Designing an antibody Fv against a bacterial YgiT-type zinc finger protein

Target sequence: MTCFECGGEIIRKTTSFIMYDTDHKPVLFEDVEAGECTQCGEKYLDGHTVEKIEKILEGGASGSTREIKVPVISLAA

Starting Fv, with each chain numbered sequentially: VH: EVQLVESGGGLVQPGGSLRLSCAASGFVFSQYEMNWVRQAPGKGLEWVGFIRDKAKGETTEYSTSVKGRFTISRDNSKNTLYLQMNSLRAEDTAVYYCARSLQGEASFFWGQGTLVTVSS VL: DIQMTQSPSSLSASVGDRVTITCRASSSSSWLHWYQQKPGKAPKLLIYDVSTLKSGVPSRFSGSGSGTDYTLTISSLQPEDFATYYCQQMYLGTATFGQGTKLEIK

Folding the sequences together gives this model.
Amino acid sequence: MTCFECGGEIIRKTTSFIMYDTDHKPVLFEDVEAGECTQCGEKYLDGHTVEKIEKILEGGASGSTREIKVPVISLAA
Amino acid sequence: EVQLVESGGGLVQPGGSLRLSCAASGFVFSQYEMNWVRQAPGKGLEWVGFIRDKAKGETTEYSTSVKGRFTISRDNSKNTLYLQMNSLRAEDTAVYYCARSLQGEASFFWGQGTLVTVSS
Amino acid sequence: DIQMTQSPSSLSASVGDRVTITCRASSSSSWLHWYQQKPGKAPKLLIYDVSTLKSGVPSRFSGSGSGTDYTLTISSLQPEDFATYYCQQMYLGTATFGQGTKLEIK
């Protein structure tokens, strides 16, 4: 499989990333199967994965949730 | 509900300029790639170009037919995609669609289109 | 640049027929998608990545192919399937559509 951006080789791997739902709340997606270009590092999601992610972001909380605490540090002085 | 509404189409003379807008709602606009696709009357679809999401630096790519004449931009604070068209030619006459995509995946969500006519 | 050639350019068929539309690309890429467009409407995605059916699309649609040659098949044509069909390939930062195949009722 050939990278859309640079023409390099794509390998399959598991990744994680954050997207924001329509309420602008962060959602961490873990254990996402994706392609990654070995040359430029671009990530490629399967269409069915994108469909699932979009459904979650547009209207669904996952039924089984794990939450993490993230410190908030203001640099305003 | 996800919506894309194009505007700014109309009649313009060859060599003229026109700016199209696409108002987006129902999703976090800055997270998505945005595309322009055109369709000349009675003809097929032609990809015009796209602008990447915020995390990828909003860089652009264009088809060879418009490169150097058209500029795609976005204003994430207004949830709006733009197409600036300069040096217009008769062959640029088309319905122009905006379309949303993610990560180069072909799940385009399409607007309804706006007609641009380039004629004397 | 990528060049995409569909065949046939138009096709007449009857309800219940098996229909095959082909797409030939100038480059080998699995980033190949199929769209359906009805008059006055925006295109609708049917199949992405050669063979993956979009959620909600009837199972009578299927895609296949490799290298530079790809096909869209409708196994038993329905009245709502009369439309124009486009393939699309994405390669090296660009996208290209085929010229389209118009499927008409016989």
């Amino acid at each position: 499989m050939t990278c859309f951006e640079c023409g390099g080789e794509i390998i399959r791997k598991t990744t994680s990333f954050i997207m924001y739902d329509t309420d602008h709340k962060p959602v961490l997606f873990e254990d996402v199967e994706a392609g990654e270009c070995t040359q430029c590092g671009e990530k490629y999601l399967d269409g069915h994965t994108v469909e699932k992610i979009e459904k979650i972001l547009e209207g669904g909380a996952s039924g089984s949730t794990r939450e993490i605490k993230v410190p908030v540090i203001s640099l305003a002085a | 509900e996800v919506q894309l509404v194009e505007s700014g189409g109309g009649l313009v003379q060859p060599g003229g300029s026109l700016r199209l807008s696409c108002a987006a709602s129902g999703f976090v606009f800055s997270q998505y790639e945005m595309n322009w696709v055109r369709q000349a009357p009675g003809k097929g679809l032609e990809w015009v170009g796209f602008i990447r999401d915020k995390a990828k630096g909003e860089t652009t790519e264009y088809s060879t037919s418009v490169k150097g004449r058209f500029t795609i931009s976005r204003d994430n604070s207004k949830n709006t995609l733009y197409l600036q068209m300069n040096s217009l030619r008769a062959e640029d006459t088309a319905v122009y669609y905006c379309a949303r995509s993610l990560q180069g995946e072909a799940s385009f969500f399409w607007g309804q289109g706006t007609l641009v006519t380039v004629s004397s | 640049d990528i060049q995409m050639t569909q065949s046939p350019s138009s096709l007449s068929a009857s309800v219940g027929d098996r229909v095959t539309i082909t797409c030939r690309a100038s480059s080998s890429s699995s980033w190949l998608h199929w769209y359906q467009q009805k008059p006055g409407k925006a295109p609708k995605l049917l199949i992405y990545d050669v063979s993956t059916l979009k959620s909600g699309v009837p199972s009578r649609f299927s895609g296949s192919g490799s290298g530079t040659d790809y096909t869209l098949t409708i196994s038993s044509l329905q009245p709502e399937d009369f439309a124009t069909y486009y393939c699309q390939q994405m390669y090296l930062g660009t996208a290209t559509f085929g010229q389209g195949t118009k499927l008409e009722i016989k």

All structures and binding outcomes here are predicted by computation, not measured.

Design 1 makes light-chain Leu92→Lys in the starting Fv, the first reference. The CDR-L3 leucine packs against target Cys6 and shares a backbone hydrogen bond with target Phe4. Is the variant predicted to be a weaker or stronger partner?

Result: Apparently neither. Lysine keeps the bond and loses the packing, which seems dispensable.

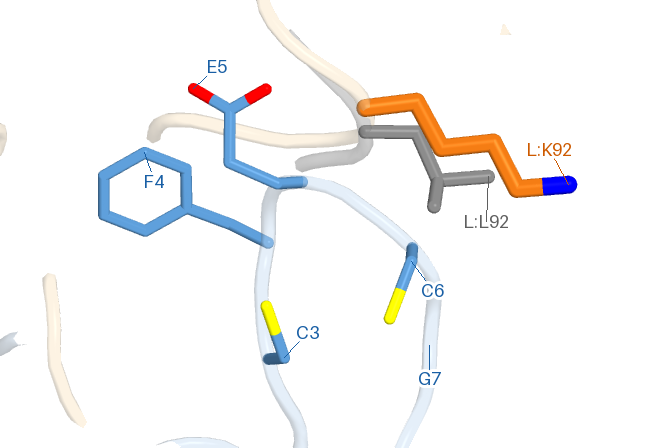
Light-chain Leu92→Lys beside target Cys3 to Gly7, with the old side chain gray, the new one orange and the target blue. Dashes in these pictures mark polar contacts in a single prediction; the description keeps to bonds found in a majority of the models.

Design 2 makes light-chain Ser28→Ala. This CDR-L1 serine has no steady target contact. Is predicted binding improved?

Result: No, it is on par. Alanine makes no steady contact either.

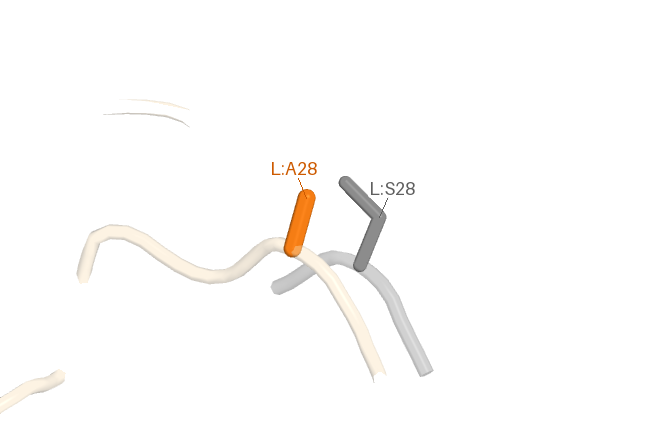
Light-chain Ser28→Ala, with no target residue near enough to draw.

Design 3 combines heavy-chain Tyr32→Asn and Arg52→Gly. The CDR-H1 tyrosine grazes target Glu54, and the CDR-H2 arginine forms a salt bridge with target Glu5. How would you describe the impact on predicted binding?

Result: Strongly negative, most likely. The complex can no longer be modelled with confidence. Losing the salt bridge or the aromatic ring could be responsible, but the two changes cannot be separated.

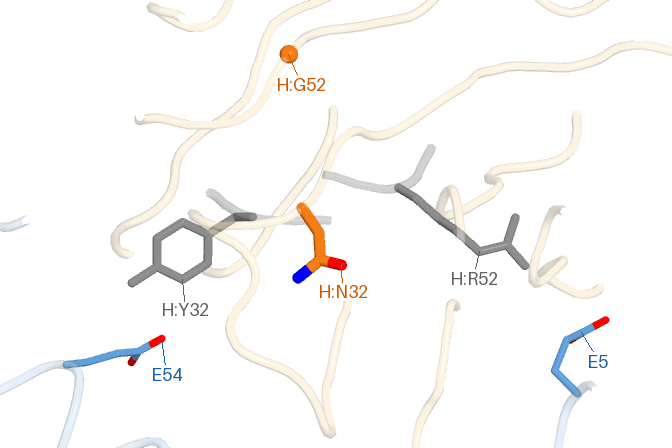
Heavy-chain Tyr32→Asn and Arg52→Gly with target Glu5 and Glu54.

Design 4 makes light-chain Tyr91→His in CDR-L3, where tyrosine brushes target Thr2 and Phe4. Does predicted binding drop?

Result: No, it holds steady. Histidine still brushes target Phe4, and such glancing contact probably contributes little.

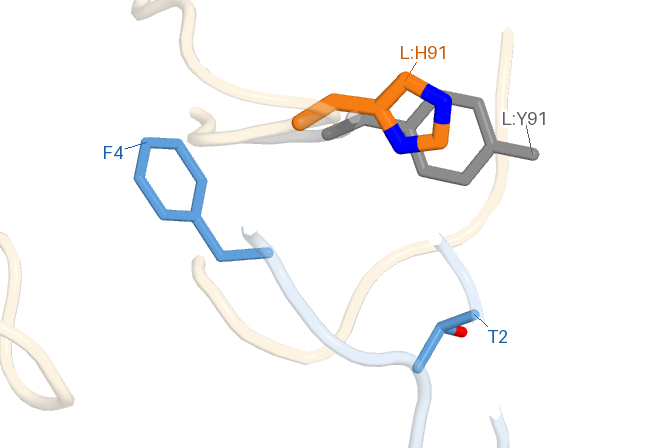
Light-chain Tyr91→His near target Thr2 and Phe4.

Design 5 makes heavy-chain Glu105→Asn in CDR-H3, where glutamate rests against target Gly47 and Val50. Is the predicted partnership weaker or stronger?

Result: Stronger, it appears, and this becomes the reference. Asparagine stays against target Val50 and hydrogen-bonds to the backbone of target Leu45. That bond may explain the gain, as may removing a negative charge near target Asp46.

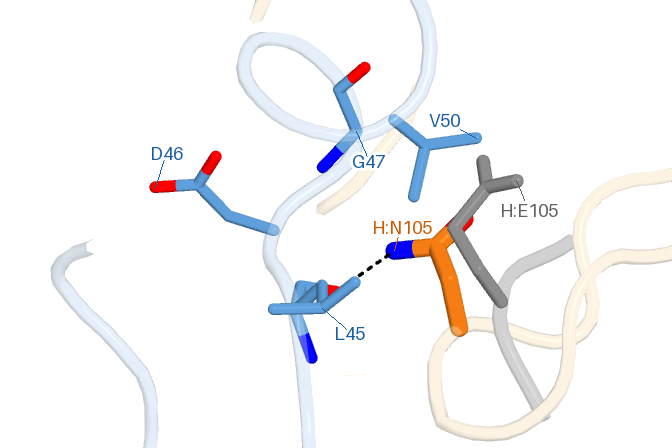
Heavy-chain Glu105→Asn among target Leu45, Asp46, Gly47 and Val50.

Design 6 makes light-chain Leu92→Ile. The leucine still has its backbone bond to target Phe4 and its packing against target Cys6. Is this a predicted improvement over the reference?

Result: No, it is on par. Isoleucine only skims target Phe4, so even the backbone bond seems expendable.

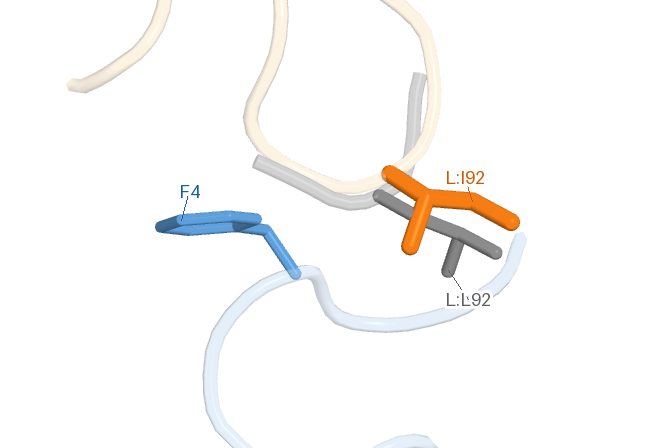
Light-chain Leu92→Ile near target Phe4, with the old binder overlaid on the new pose.

Design 7 combines heavy-chain Lys56→Arg and Gly104→Tyr. The CDR-H2 lysine forms a salt bridge with target Glu42, while the CDR-H3 glycine lightly touches target Phe4 and Tyr44. What is the expected impact on binding?

Result: Positive, most likely, and both changes enter the reference. Arginine keeps the salt bridge. Tyrosine packs against target Phe17, Lys43 and Leu45 and makes a backbone hydrogen bond with that leucine. Heavy-chain Tyr32 and Gln103 also gain hydrogen bonds, to target Glu54 and Glu5 respectively, while a few other contacts lapse. A ring covering a largely hydrophobic patch is a plausible explanation, though neither change is tested alone.

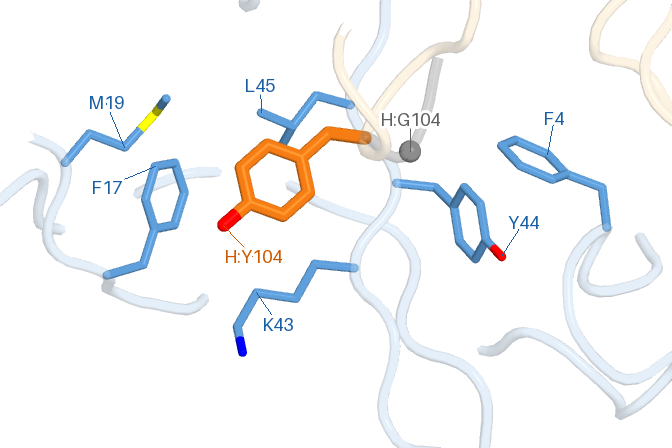
Heavy-chain Gly104→Tyr among target Phe4, Phe17, Met19, Lys43, Tyr44 and Leu45.

Design 8 combines light-chain Asp49→Ser and Gly93→Ile. The CDR-L2 aspartate lies against target Asp46 and hydrogen-bonds to the backbone of target Gly47. The CDR-L3 glycine shares a backbone bond with target Phe4. Does predicted binding drop?

Result: Yes, it drops. Serine makes no steady contact. Isoleucine keeps the backbone bond and presses against target Glu5, which loses its contacts with heavy-chain Gln103. Either the lost aspartate contacts or crowding by isoleucine could be the cause.

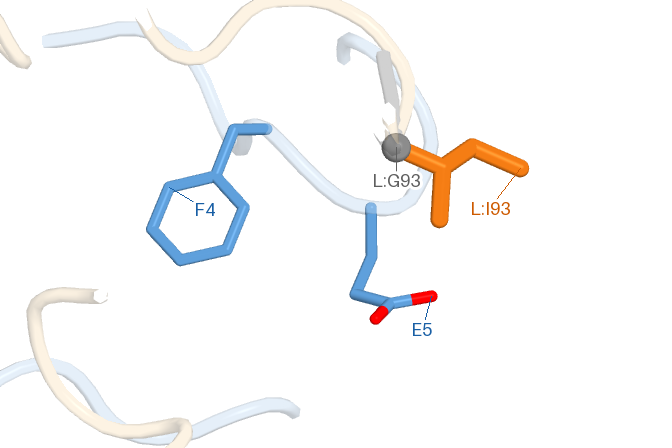
Light-chain Gly93→Ile beside target Phe4 and Glu5.

Design 9 tries light-chain Leu92→Lys on the current reference, where leucine again contacts target Phe4 and Cys6. Is the variant predicted to be a weaker or stronger partner?

Result: Apparently neither. Lysine keeps both contacts this time, and the position seems indifferent among the side chains tried.

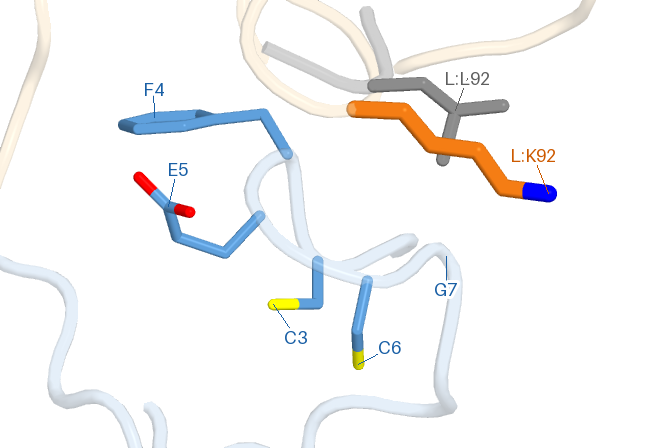
Light-chain Leu92→Lys alongside target Cys3 to Gly7.

Design 10 makes heavy-chain Gln31→Phe. This CDR-H1 glutamine packs against target Met19 and Tyr20 and hydrogen-bonds to the latter's backbone. Is predicted binding improved?

Result: No, it is a large step backward. Phenylalanine retains only the packing against target Tyr20, and its ring cannot replace the amide's hydrogen bond. Heavy-chain Tyr32 also stops packing against target Glu54, and heavy-chain Arg100 loses its salt bridge with target Glu58. The glutamine probably helps seat this whole side of the interface.

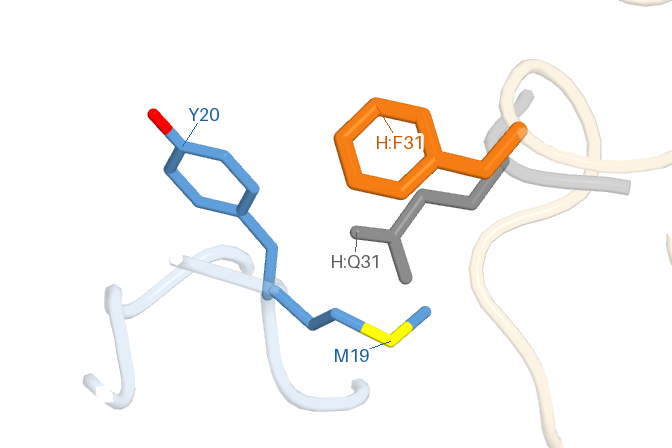
Heavy-chain Gln31→Phe beside target Met19 and Tyr20.

Design 11 makes heavy-chain Ala106→Pro in CDR-H3, where alanine packs against target Phe4. How would you describe the impact on predicted binding?

Result: Positive, most likely, making this the reference. Proline keeps that contact, and heavy-chain Phe50 joins it. Heavy-chain Leu102 regains target Val50, and light-chain Trp31 bonds to the backbone of target Thr2, although light-chain Asp49 loses its contacts. Proline restricts the backbone and may hold the loop in a shape that fits.

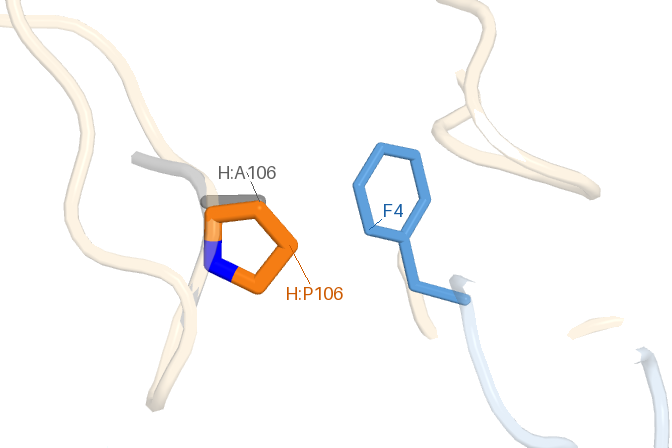
Heavy-chain Ala106→Pro beside target Phe4.

Design 12 makes heavy-chain Gln103→Val. This CDR-H3 glutamine hydrogen-bonds to target Glu5 and packs against it and target Glu42. Does predicted binding drop?

Result: No, it holds steady. Valine instead lies against target Met19 and Glu54, bonding to the latter through its own backbone. The loop seems to rearrange and trade one set of contacts for another.

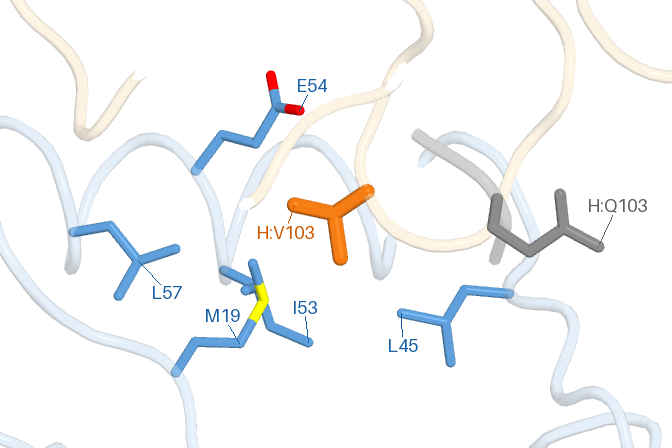
Heavy-chain Gln103→Val near target Met19, Leu45, Ile53, Glu54 and Leu57, with the old binder overlaid on the new pose.

Design 13 combines heavy-chain Arg100→Lys with light-chain Thr94→Ile. The CDR-H3 arginine forms salt bridges with target Glu54 and Glu58, and the CDR-L3 threonine grazes target Phe4. Is the predicted partnership weaker or stronger?

Result: Much weaker, it appears. Lysine reaches only target Glu54, while isoleucine still grazes target Phe4. Arginine's broad guanidinium group can span two carboxylates more readily than lysine's amine, so its loss is the likelier cause, though it is not isolated here.

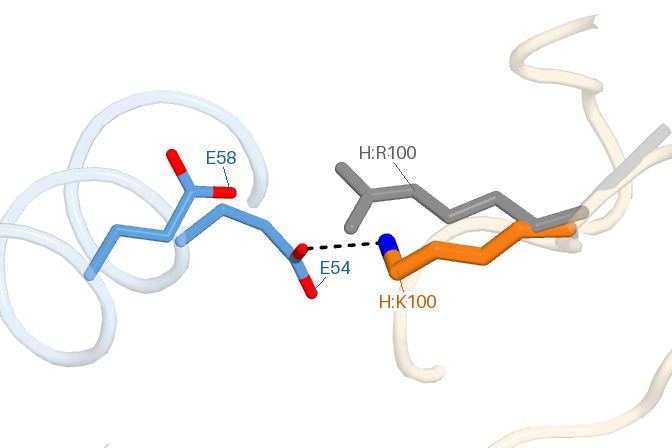
Heavy-chain Arg100→Lys with target Glu54 and Glu58.

Design 14 makes heavy-chain Asn105→Arg. The asparagine hydrogen-bonds to the backbone of target Leu45. Is this a predicted improvement over the reference?

Result: No, it is on par. Arginine keeps the bond and adds packing against target Gly47. Both residues can donate a hydrogen bond and lack the original glutamate's negative charge, which may be all this site needs.

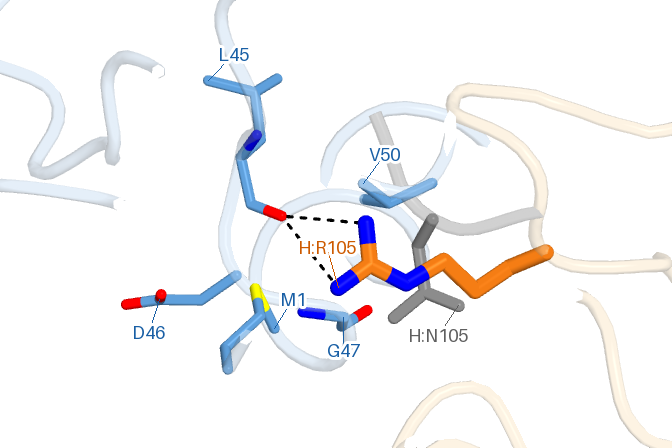
Heavy-chain Asn105→Arg near target Met1, Leu45, Asp46, Gly47 and Val50, with the old binder overlaid on the new pose.

Design 15 makes light-chain Ser55→Lys. This CDR-L2 serine hydrogen-bonds to target Glu51 through both backbone and side chain. What is the expected impact on binding?

Result: Negligible, most likely. Lysine keeps only the backbone bond and sits near the like charge of target Lys55. The contacts do not explain why this costs nothing evident.

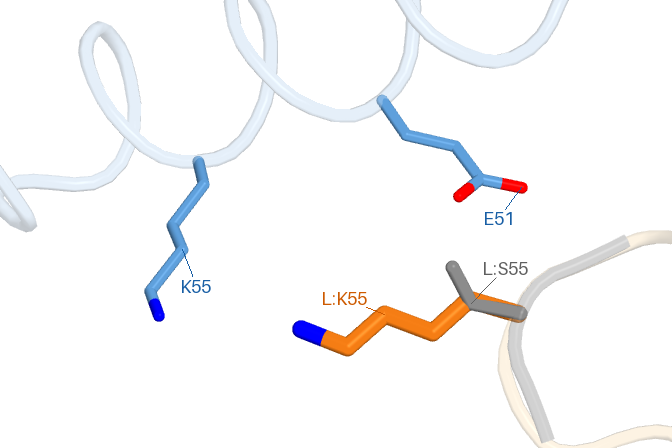
Light-chain Ser55→Lys near target Glu51 and Lys55.

The best overall is design 11, carrying heavy-chain Lys56→Arg, Gly104→Tyr, Glu105→Asn and Ala106→Pro. Its interface is modelled confidently, and it is predicted to bind far better than the starting Fv.

Final sequence: VH: EVQLVESGGGLVQPGGSLRLSCAASGFVFSQYEMNWVRQAPGKGLEWVGFIRDKARGETTEYSTSVKGRFTISRDNSKNTLYLQMNSLRAEDTAVYYCARSLQYNPSFFWGQGTLVTVSS VL: DIQMTQSPSSLSASVGDRVTITCRASSSSSWLHWYQQKPGKAPKLLIYDVSTLKSGVPSRFSGSGSGTDYTLTISSLQPEDFATYYCQQMYLGTATFGQGTKLEIK

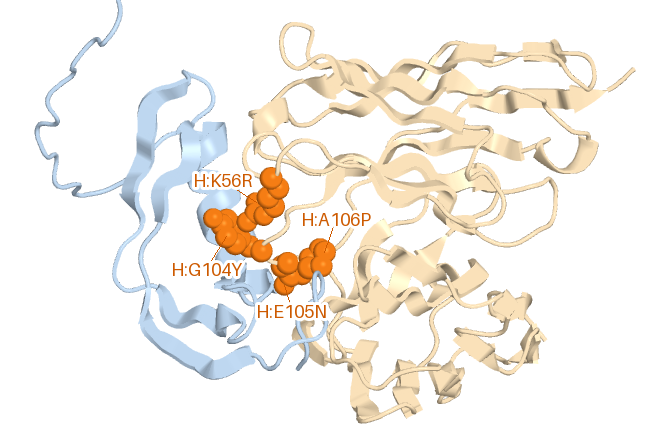
The final complex, with the target pale blue, the binder pale orange and the changed side chains as orange spheres.

The predictions favor a binder that meets this target's glutamates with positive charge: heavy-chain Arg100 spanning target Glu54 and Glu58, heavy-chain Arg52 at target Glu5, and heavy-chain Arg56 at target Glu42. They favor heavy-chain Gln31 bonding to the backbone of target Tyr20. In CDR-H3, they favor an aromatic ring at 104 over target Phe17, Met19 and Leu45, a hydrogen-bond donor without negative charge at 105, and proline at 106. Target Phe4 is surrounded by hydrophobic side chains: that proline, heavy-chain Phe50, and light-chain Trp31 and Met90.

Light-chain positions 28, 55, 91 and 92 and heavy-chain 103 tolerate the changes tried. The predictions argue against phenylalanine at heavy-chain 31 and glutamate at heavy-chain 105. With less certainty about individual blame, they also argue against the paired changes that remove heavy-chain Tyr32 and Arg52, heavy-chain Arg100 and light-chain Thr94, or light-chain Asp49 and Gly93.